# Designing a minibinder against a Phytophthora protein

The target was the necrosis inducing protein from Phytophthora.

Target sequence: MRVYRLPAILSLFCSGFLANSASAWSGLVTFYENAEFGGSKYEWNITETQLCYNLACFDNKASSVKWEGLPKTGNFHGKSRIAFFTGHDCGDDSRDWPTDGVINGKKDNYPMDFSLDGIDDAVSSFIIWEDNKKLTNGKETPCLWG

Starting binder sequence: MAKEFTYEEKRKIVRELREEFGLNIRFKNGIVAVEENPDYDDDDDYYDEVDAELVKNEKDNTVTVTITLTKDGKKKIIIKTIDLNQ

Here is the predicted structure of the unmutated complex.
Amino acid sequence: MRVYRLPAILSLFCSGFLANSASAWSGLVTFYENAEFGGSKYEWNITETQLCYNLACFDNKASSVKWEGLPKTGNFHGKSRIAFFTGHDCGDDSRDWPTDGVINGKKDNYPMDFSLDGIDDAVSSFIIWEDNKKLTNGKETPCLWG
Amino acid sequence: MAKEFTYEEKRKIVRELREEFGLNIRFKNGIVAVEENPDYDDDDDYYDEVDAELVKNEKDNTVTVTITLTKDGKKKIIIKTIDLNQ
Repeated sequence: MRVYRLPAILSLFCSGFLANSASAWSGLVTFYENAEFGGSKYEWNITETQLCYNLACFDNKASSVKWEGLPKTGNFHGKSRIAFFTGHDCGDDSRDWPTDGVINGKKDNYPMDFSLDGIDDAVSSFIIWEDNKKLTNGKETPCLWG
Repeated sequence: MAKEFTYEEKRKIVRELREEFGLNIRFKNGIVAVEENPDYDDDDDYYDEVDAELVKNEKDNTVTVTITLTKDGKKKIIIKTIDLNQ
């Protein structure tokens, strides 16, 4: 049955969209100490959706956040979402945004002031939801600036 | 210049719209953006467009929120008044 791979190889050529998913993206999420993207910042490069990330040294310090290079499509009415949690391991309360930053045709909708959402200085973890709102135990982020 | 709400007023508006209607409202430089909080398990209630207009009444310290929901070209309007004194 070693020759059956030739027909499967033709099927593999038609699977280009799967290969793109495997190598597609590296995103950057930048948390800021102050509202409106001010103060000290913590940047983290991520490459996986559906994986919870725990904020280590920036735990309970973020007042705003920006991101770039995240997957924009998904199962939430065609979009992916980024969700910020008040507990570790994506526990407790959450607030979420579309990863493309577009709400009702308006661009650049990033959390500019978590205090308006009732989670200022309380964000402890985050996840990018692409397929569903399932949660994982959080992967620790490093403490790069003390 | 858009109408200015205090920090406490914005927090109350955000909380009440989220809790009562499942709407996420975002204040950004005098512009208000609103979306339905997405949950793919409740697709029947998800709208194509959501918009909100906020009008502050200084006399009684309230805000009137006019929510326009659009699905399949049809519009539904919801009007909510929030007491800013609480």

Every structure and every change in binding described here was computed, not measured.

## The binder's first two strands

The first design put proline in place of Arg18, histidine in place of Phe27 and serine in place of Asn37. Its predicted affinity sank below that of the starting binder, which remained the working design. Arg18 had rested against target Arg95, while the other two only grazed the target. Proline may have disrupted the binder's helix, but there was no reliable model of the complex to check.

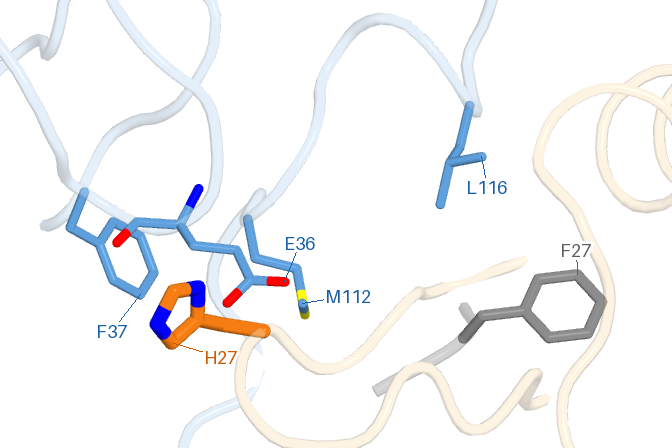
Histidine in place of Phe27, overlaid on the earlier pose near target Met112 and Leu116, with the old side chain gray, the new one orange and target residues blue. Here and below, any dashes link polar atoms that lie close in one sampled model; a bond that most other predictions lack is treated as absent in the text.

Next came isoleucine in place of Lys10, methionine in place of Arg26 and isoleucine in place of Asn29. I'd call this set a loser for predicted binding, and its placement was uncertain. Lys10 had touched target Leu116, while Arg26 had hydrogen-bonded to the backbone of target Asp96, lain against Trp97 and formed a salt bridge with Asp117. Methionine cannot reproduce those polar contacts, one possible reason for the loss.

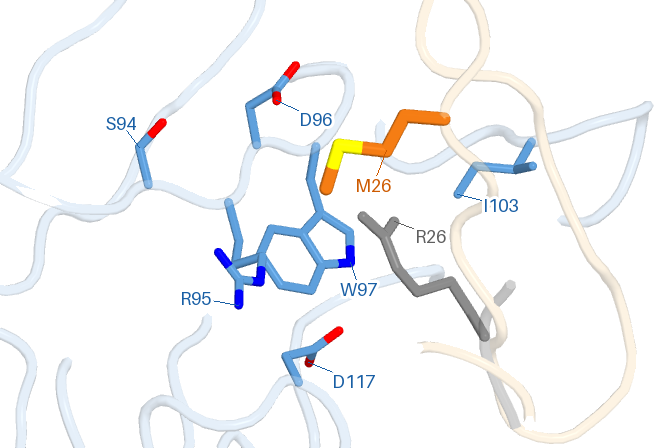
Methionine in place of Arg26, overlaid on the earlier pose near target Asp96, Trp97 and Asp117.

With serine in place of Ile31, aspartate in place of Glu35 and glutamine in place of Glu36, the binder was predicted to hold the target more firmly. Asp35 kept the salt bridge to target Arg81 and the contact with Ile103. Ser31 mostly let go of target Lys106, and Gln36 brushed Arg81. These contacts did not explain the gain, but all three replacements were carried forward.

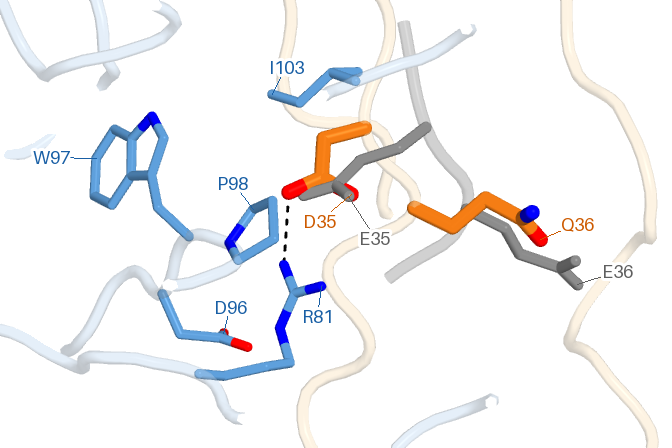
Aspartate in place of Glu35 and glutamine in place of Glu36, near target Arg81 and Ile103.

Introducing arginine in place of Val32, phenylalanine in place of Asp35 and tyrosine in place of Val50 lowered the computed affinity and left no trustworthy bound structure. The valines had made backbone hydrogen bonds to target Lys106 and Asn104. Phenylalanine removed the charge that paired with target Arg81, although added bulk at any of these positions could also have hurt.

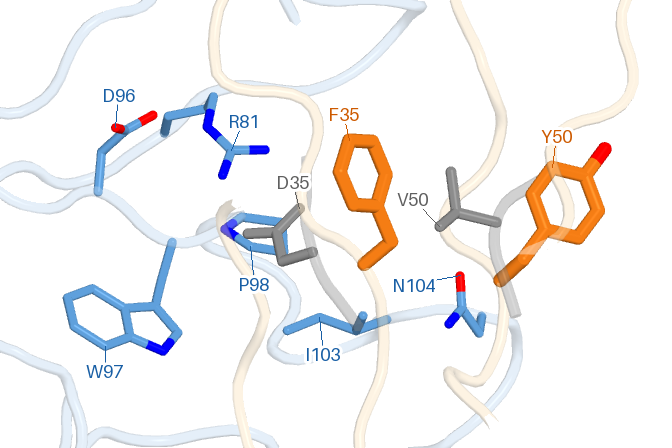
Phenylalanine in place of Asp35 and tyrosine in place of Val50, overlaid on the earlier pose near target Arg81, Ile103 and Asn104.

A design with asparagine in place of Ile25, valine in place of Phe27 and glycine in place of Lys28 was set against the working design, and its predicted binding was inferior. It could not be placed reliably. Glycine had no side chain to reach the backbone of target Lys107 as Lys28 had, and both glycine and asparagine may have destabilized the strand.

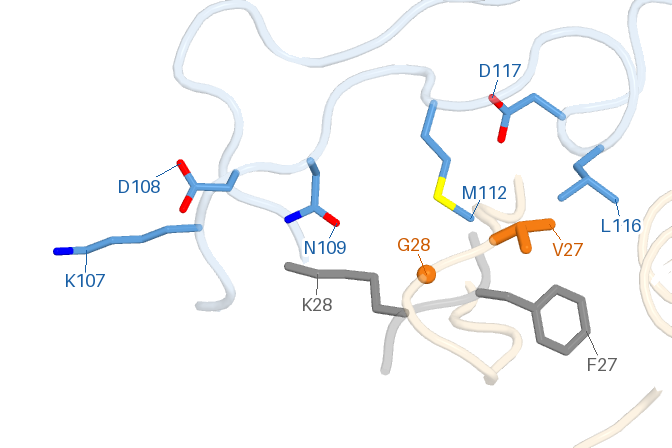
Glycine in place of Lys28 and valine in place of Phe27, overlaid on the earlier pose near target Lys107 and Met112.

Another design combined glutamate in place of Phe27, alanine in place of Ser31 and isoleucine in place of Val34. Its expected affinity fell below the working design's. Glu27 brought a charge near the target's hydrophobic Met112 and Leu116, Ala31 lost a faint contact with target Lys106, and Ile34 lacked valine's backbone hydrogen bond to target Asn104.

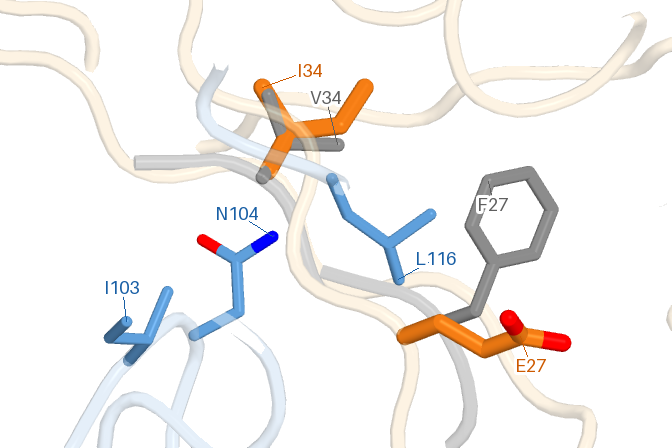
Isoleucine in place of Val34 and glutamate in place of Phe27, with target Ile103, Asn104 and Leu116.

Isoleucine in place of Val34 was then tried alone. I'd call it neutral for predicted binding, and it was not kept. The backbone bond to target Asn104 survived this time, suggesting that the previous loss involved Glu27 or Ala31.

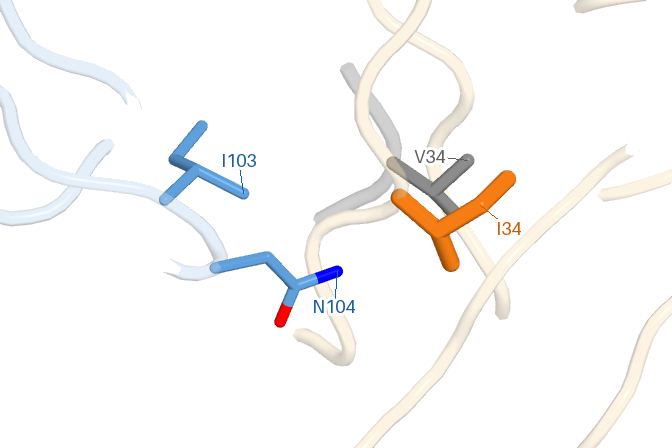
Isoleucine in place of Val34, beside target Ile103 and Asn104.

## The binder's loop and neighboring contacts

With aspartate in place of Tyr40, the modelled binder held the target just as firmly, so the working design stood. Tyr40 had only skimmed target Lys133, and Asp40 settled against target Phe76, apparently an even trade.

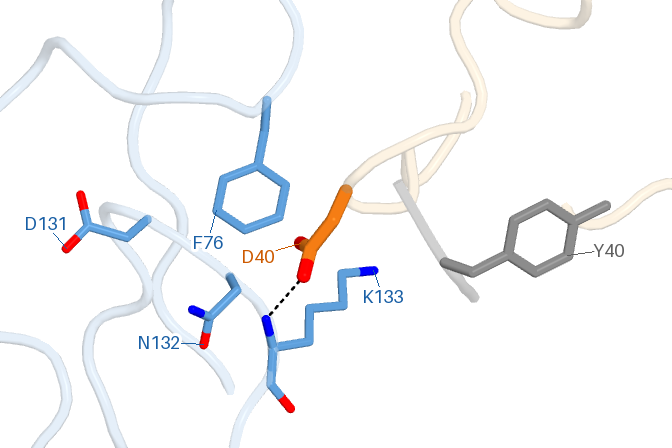
Aspartate in place of Tyr40, with the old binder overlaid on the new pose near target Phe76 and Lys133.

Introducing tyrosine in place of Asn24, tyrosine in place of Asp41 and serine in place of Glu49 raised the predicted affinity, and this became the working design. Where Asn24 had hardly reached target Asp96, Tyr24 hydrogen-bonded to it and lay against both it and Arg95. The other two positions had made no lasting contact, but now Tyr41 formed a backbone hydrogen bond to target His77 and Ser49 grazed target Asn104. Together, these gains seemed to outweigh lost backbone bonds from binder Val34 and Pro38.

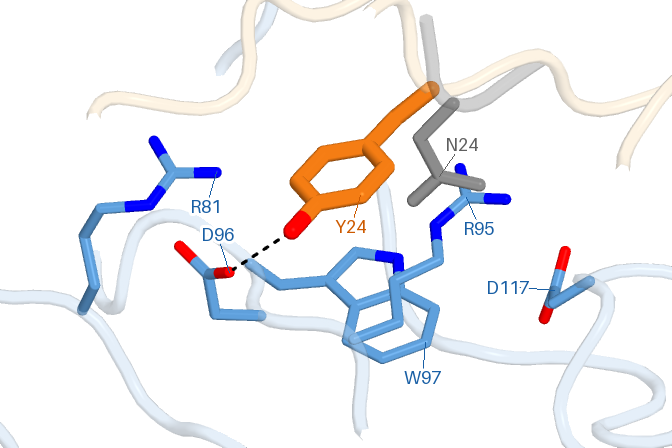
Tyrosine in place of Asn24, beside target Arg95 and Asp96.

A design with arginine in place of Val14, isoleucine in place of Arg26 and alanine in place of Pro38 was compared next, and its computed binding was far inferior. In the working design, Val14 had touched target Asp117, Arg26 had shifted to bond with target Asn109 and Tyr110, and Pro38 had nestled against target Phe76 and Arg81. With three contact sites altered and no dependable structure, the cause stayed unclear.

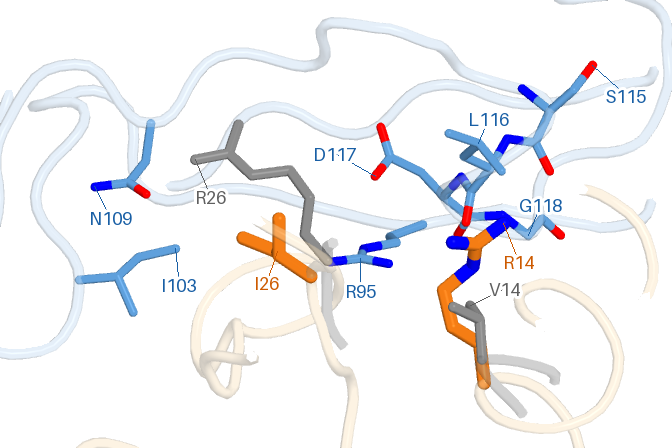
Arginine in place of Val14 and isoleucine in place of Arg26, overlaid on the earlier pose near target Asn109 and Asp117.

## The binder's helix and sheet

With leucine in place of Tyr7, predicted affinity rose above the working design's, and the replacement was kept. Tyrosine had hydrogen-bonded to target Asp113 and touched Ser115 and Leu116. Leucine contacted only Leu116, while binder Val32 regained its backbone bond to target Lys106. A compact hydrophobic side chain may have let the binder seat better.

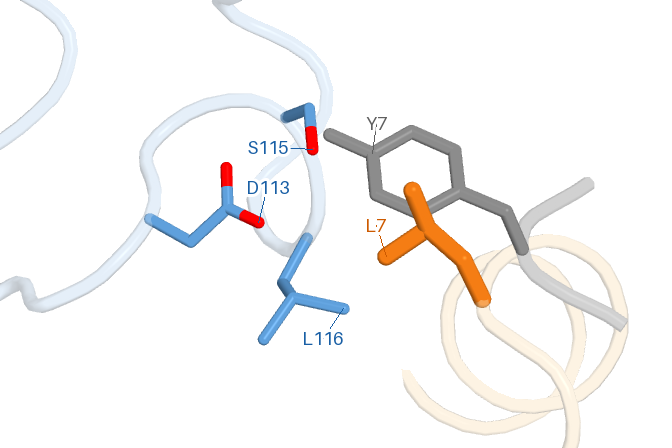
Leucine in place of Tyr7, near target Asp113, Ser115 and Leu116.

Then came isoleucine in place of Arg26, glutamate in place of Val32 and histidine in place of Tyr41. I'd call the combination a heavy loser for predicted binding. Ile26 still met target Trp97 but lost arginine's contact with Ile103 and its hydrogen bond to the Asp96 backbone. Binder Glu32 and Lys28 lacked the earlier bonds to target Lys106 and Lys107. Since His41 kept the backbone bond to target His77, the strand replacements were the likelier cause.

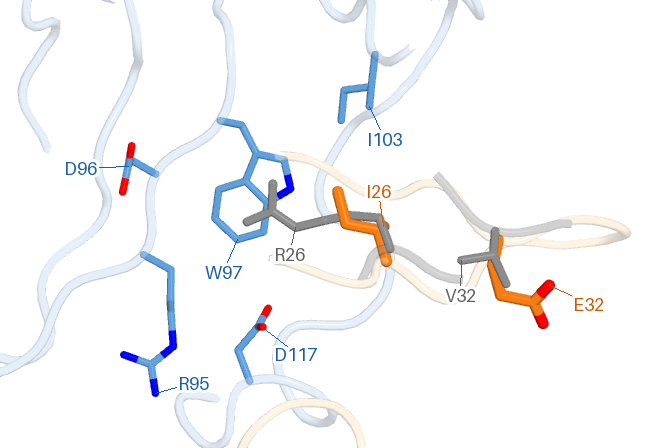
Isoleucine in place of Arg26 and glutamate in place of Val32, with target Asp96, Trp97 and Ile103.

With histidine in place of Tyr24, the binder was predicted to hold the target much less firmly. Tyrosine had pressed against target Asp96 and hydrogen-bonded to it, whereas histidine scarcely reached it. The smaller, more polar ring apparently suited this spot poorly.

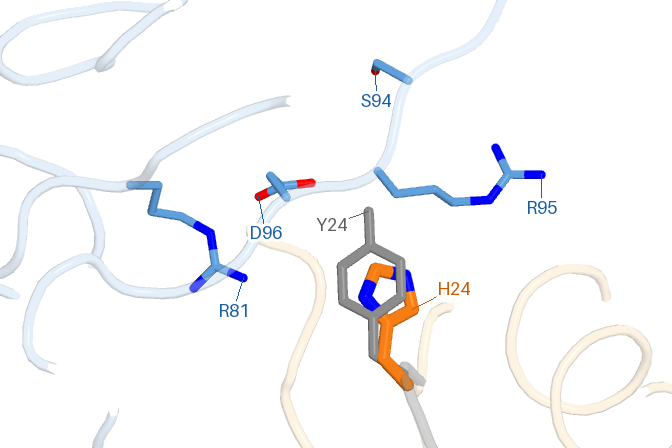
Histidine in place of Tyr24, near target Arg95 and Asp96.

Introducing glutamate in place of Lys28 lowered the modelled affinity. Lysine had donated hydrogen bonds to the backbone of target Lys107 and Asp108. Glutamate, unable to donate them and perhaps repelled by Asp108, instead bonded to target Trp97 and leaned on Tyr110 and Met112, which evidently did not compensate.

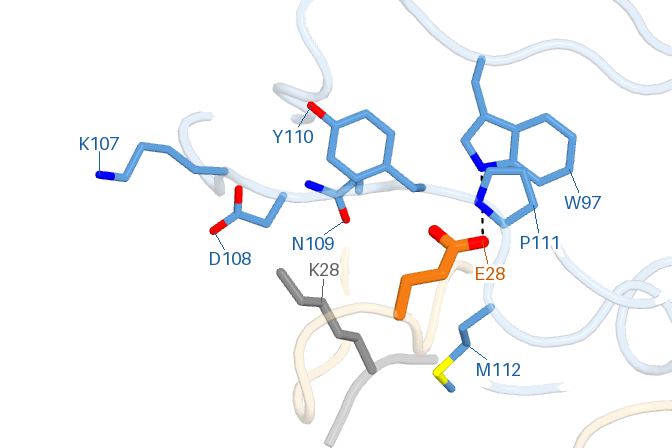
Glutamate in place of Lys28, among target Trp97, Lys107, Asp108, Tyr110 and Met112.

Serine in place of Arg11, leucine in place of Ala33 and leucine in place of Val50 were together set against the working design, and predicted binding was indistinguishable. None was kept. Ser11 still bonded to the backbone of target Ser115 and touched Leu116, Leu33 retained target Ile103 and added Lys106, and Leu50 preserved the backbone bond to target Asn104. That continuity may have cushioned contacts lost at binder Lys28, Val32 and Asp51.

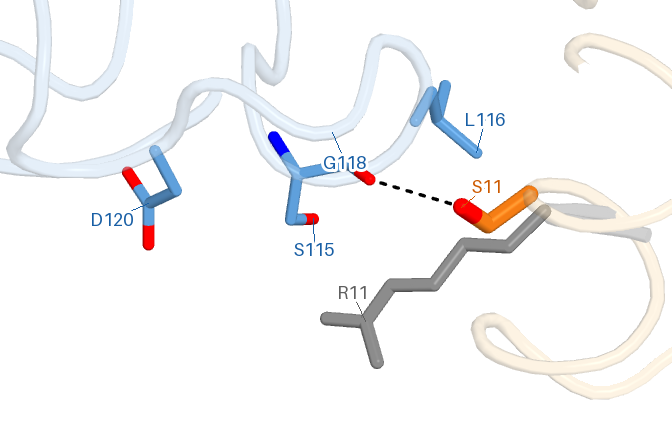
Serine in place of Arg11, beside target Ser115 and Leu116.

The next design carried lysine in place of Arg11, phenylalanine in place of Tyr24 and serine in place of Asp42. Its expected affinity stayed level, leaving the working design unchanged. Lys11 lay against target Ser115 and Leu116 without arginine's hydrogen bonds, and Ser42 skimmed target His77 as aspartate had. Phe24 lost the hydrogen bond to target Asp96, so losing that bond probably did not by itself explain histidine's result.

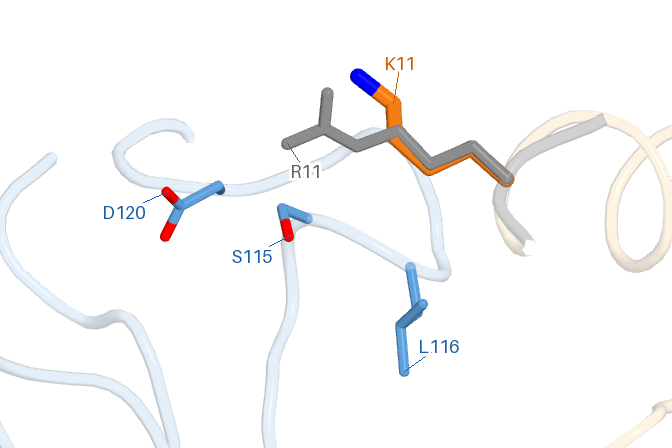
Lysine in place of Arg11, beside target Ser115 and Leu116.

## Along the target's loops

Another design had glycine in place of Arg18, tyrosine in place of Asp42 and threonine in place of Tyr46. I'd call it a loser for computed binding. Thr46 maintained the contact with target His77, but Tyr42 fell out of touch with it, and Gly18 gave up target Arg95. Arginine's packing may have been useful despite the like charges, or glycine may have loosened the helix.

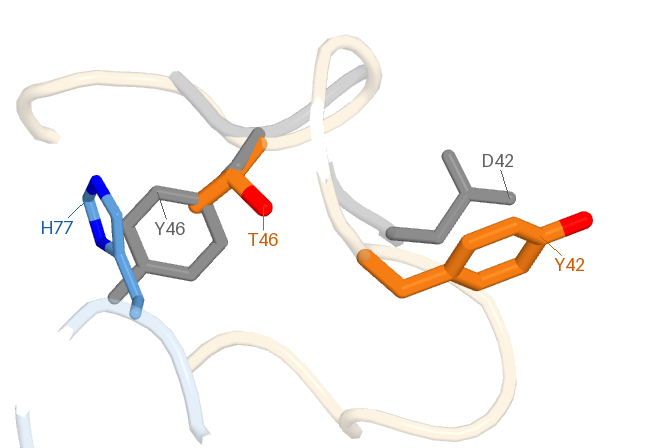
Threonine in place of Tyr46 and tyrosine in place of Asp42, near target His77.

With tyrosine in place of Asp51, the modelled binder held the target less firmly. Aspartate had hydrogen-bonded to target Asn104, which tyrosine only brushed. A short hydrogen-bond acceptor seemed the better partner for that asparagine.

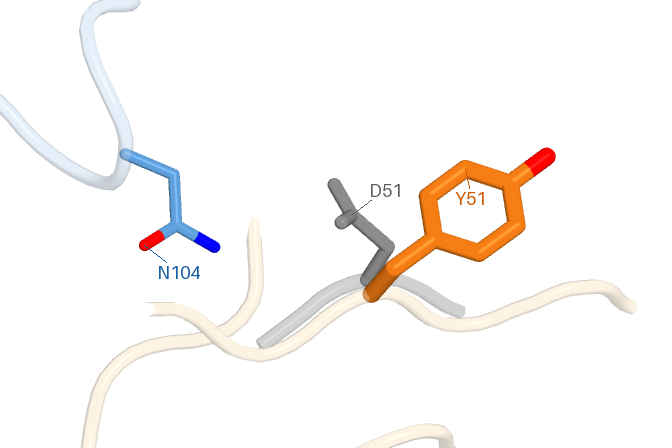
Tyrosine in place of Asp51, beside target Asn104.

Introducing asparagine in place of Lys28 lowered the predicted affinity. It exchanged lysine's bonds to the backbone of target Lys107 and Asp108 for one to Asn109. As with glutamate, the result suggested that lysine's reach and positive charge mattered.

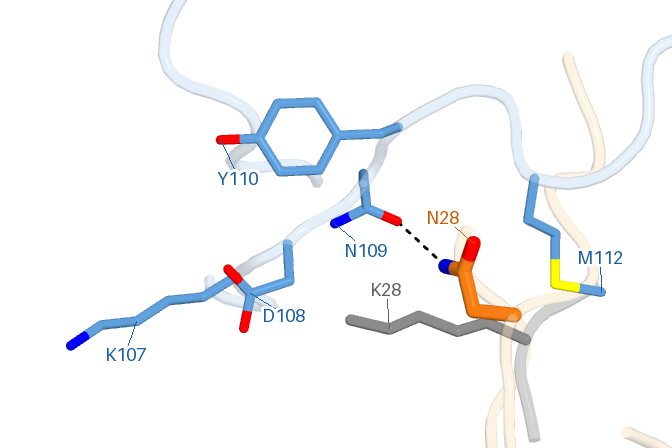
Asparagine in place of Lys28, near target Lys107, Asp108 and Asn109.

## The whole interface

The best design was the one that introduced Leu7, having inherited Tyr24, Ser31, Asp35, Gln36, Tyr41 and Ser49. It was predicted to bind far better than the starting binder, and its interface was modelled with confidence.

Final binder sequence: MAKEFTLEEKRKIVRELREEFGLYIRFKNGSVAVDQNPDYYDDDDYYDSVDAELVKNEKDNTVTVTITLTKDGKKKIIIKTIDLNQ

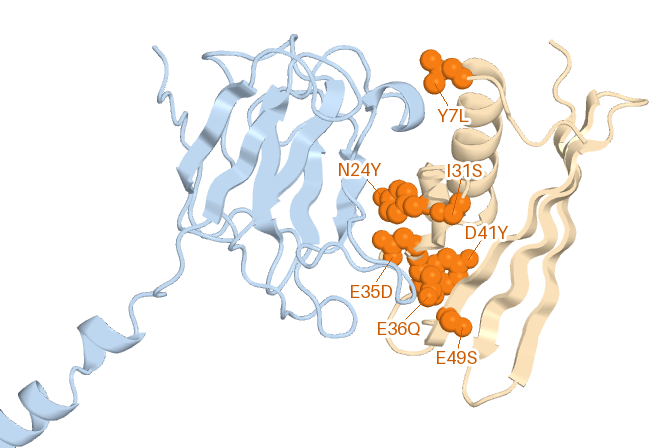
The final complex, with the target pale blue, the binder pale orange and side chains that differ from the start shown as orange spheres.

The clearest preferences came from single replacements. The predictions favored leucine over tyrosine at binder position 7 against target Leu116, and tyrosine over histidine at 24 beside target Asp96, where phenylalanine was tolerated in combination. They also favored a long, positive lysine at 28 for the backbone of target Lys107 and Asp108, and a short aspartate at 51 for target Asn104.

Less directly, the combined replacements supported keeping binder Arg26 by target Asp96 and Trp97, and an acidic residue at 35 opposite target Arg81. Binder positions 41 and 50 made backbone bonds that survived some side-chain changes, while positions 11, 33, 34 and 40 tolerated alternatives.

The predictions argued most clearly against histidine at 24, glutamate or asparagine at 28, and tyrosine at 51. Designs with proline or glycine at helix position 18, a hydrophobic residue at 26, a charge at 32 or any replacement of Phe27 also fared worse, although none of those changes was tested alone.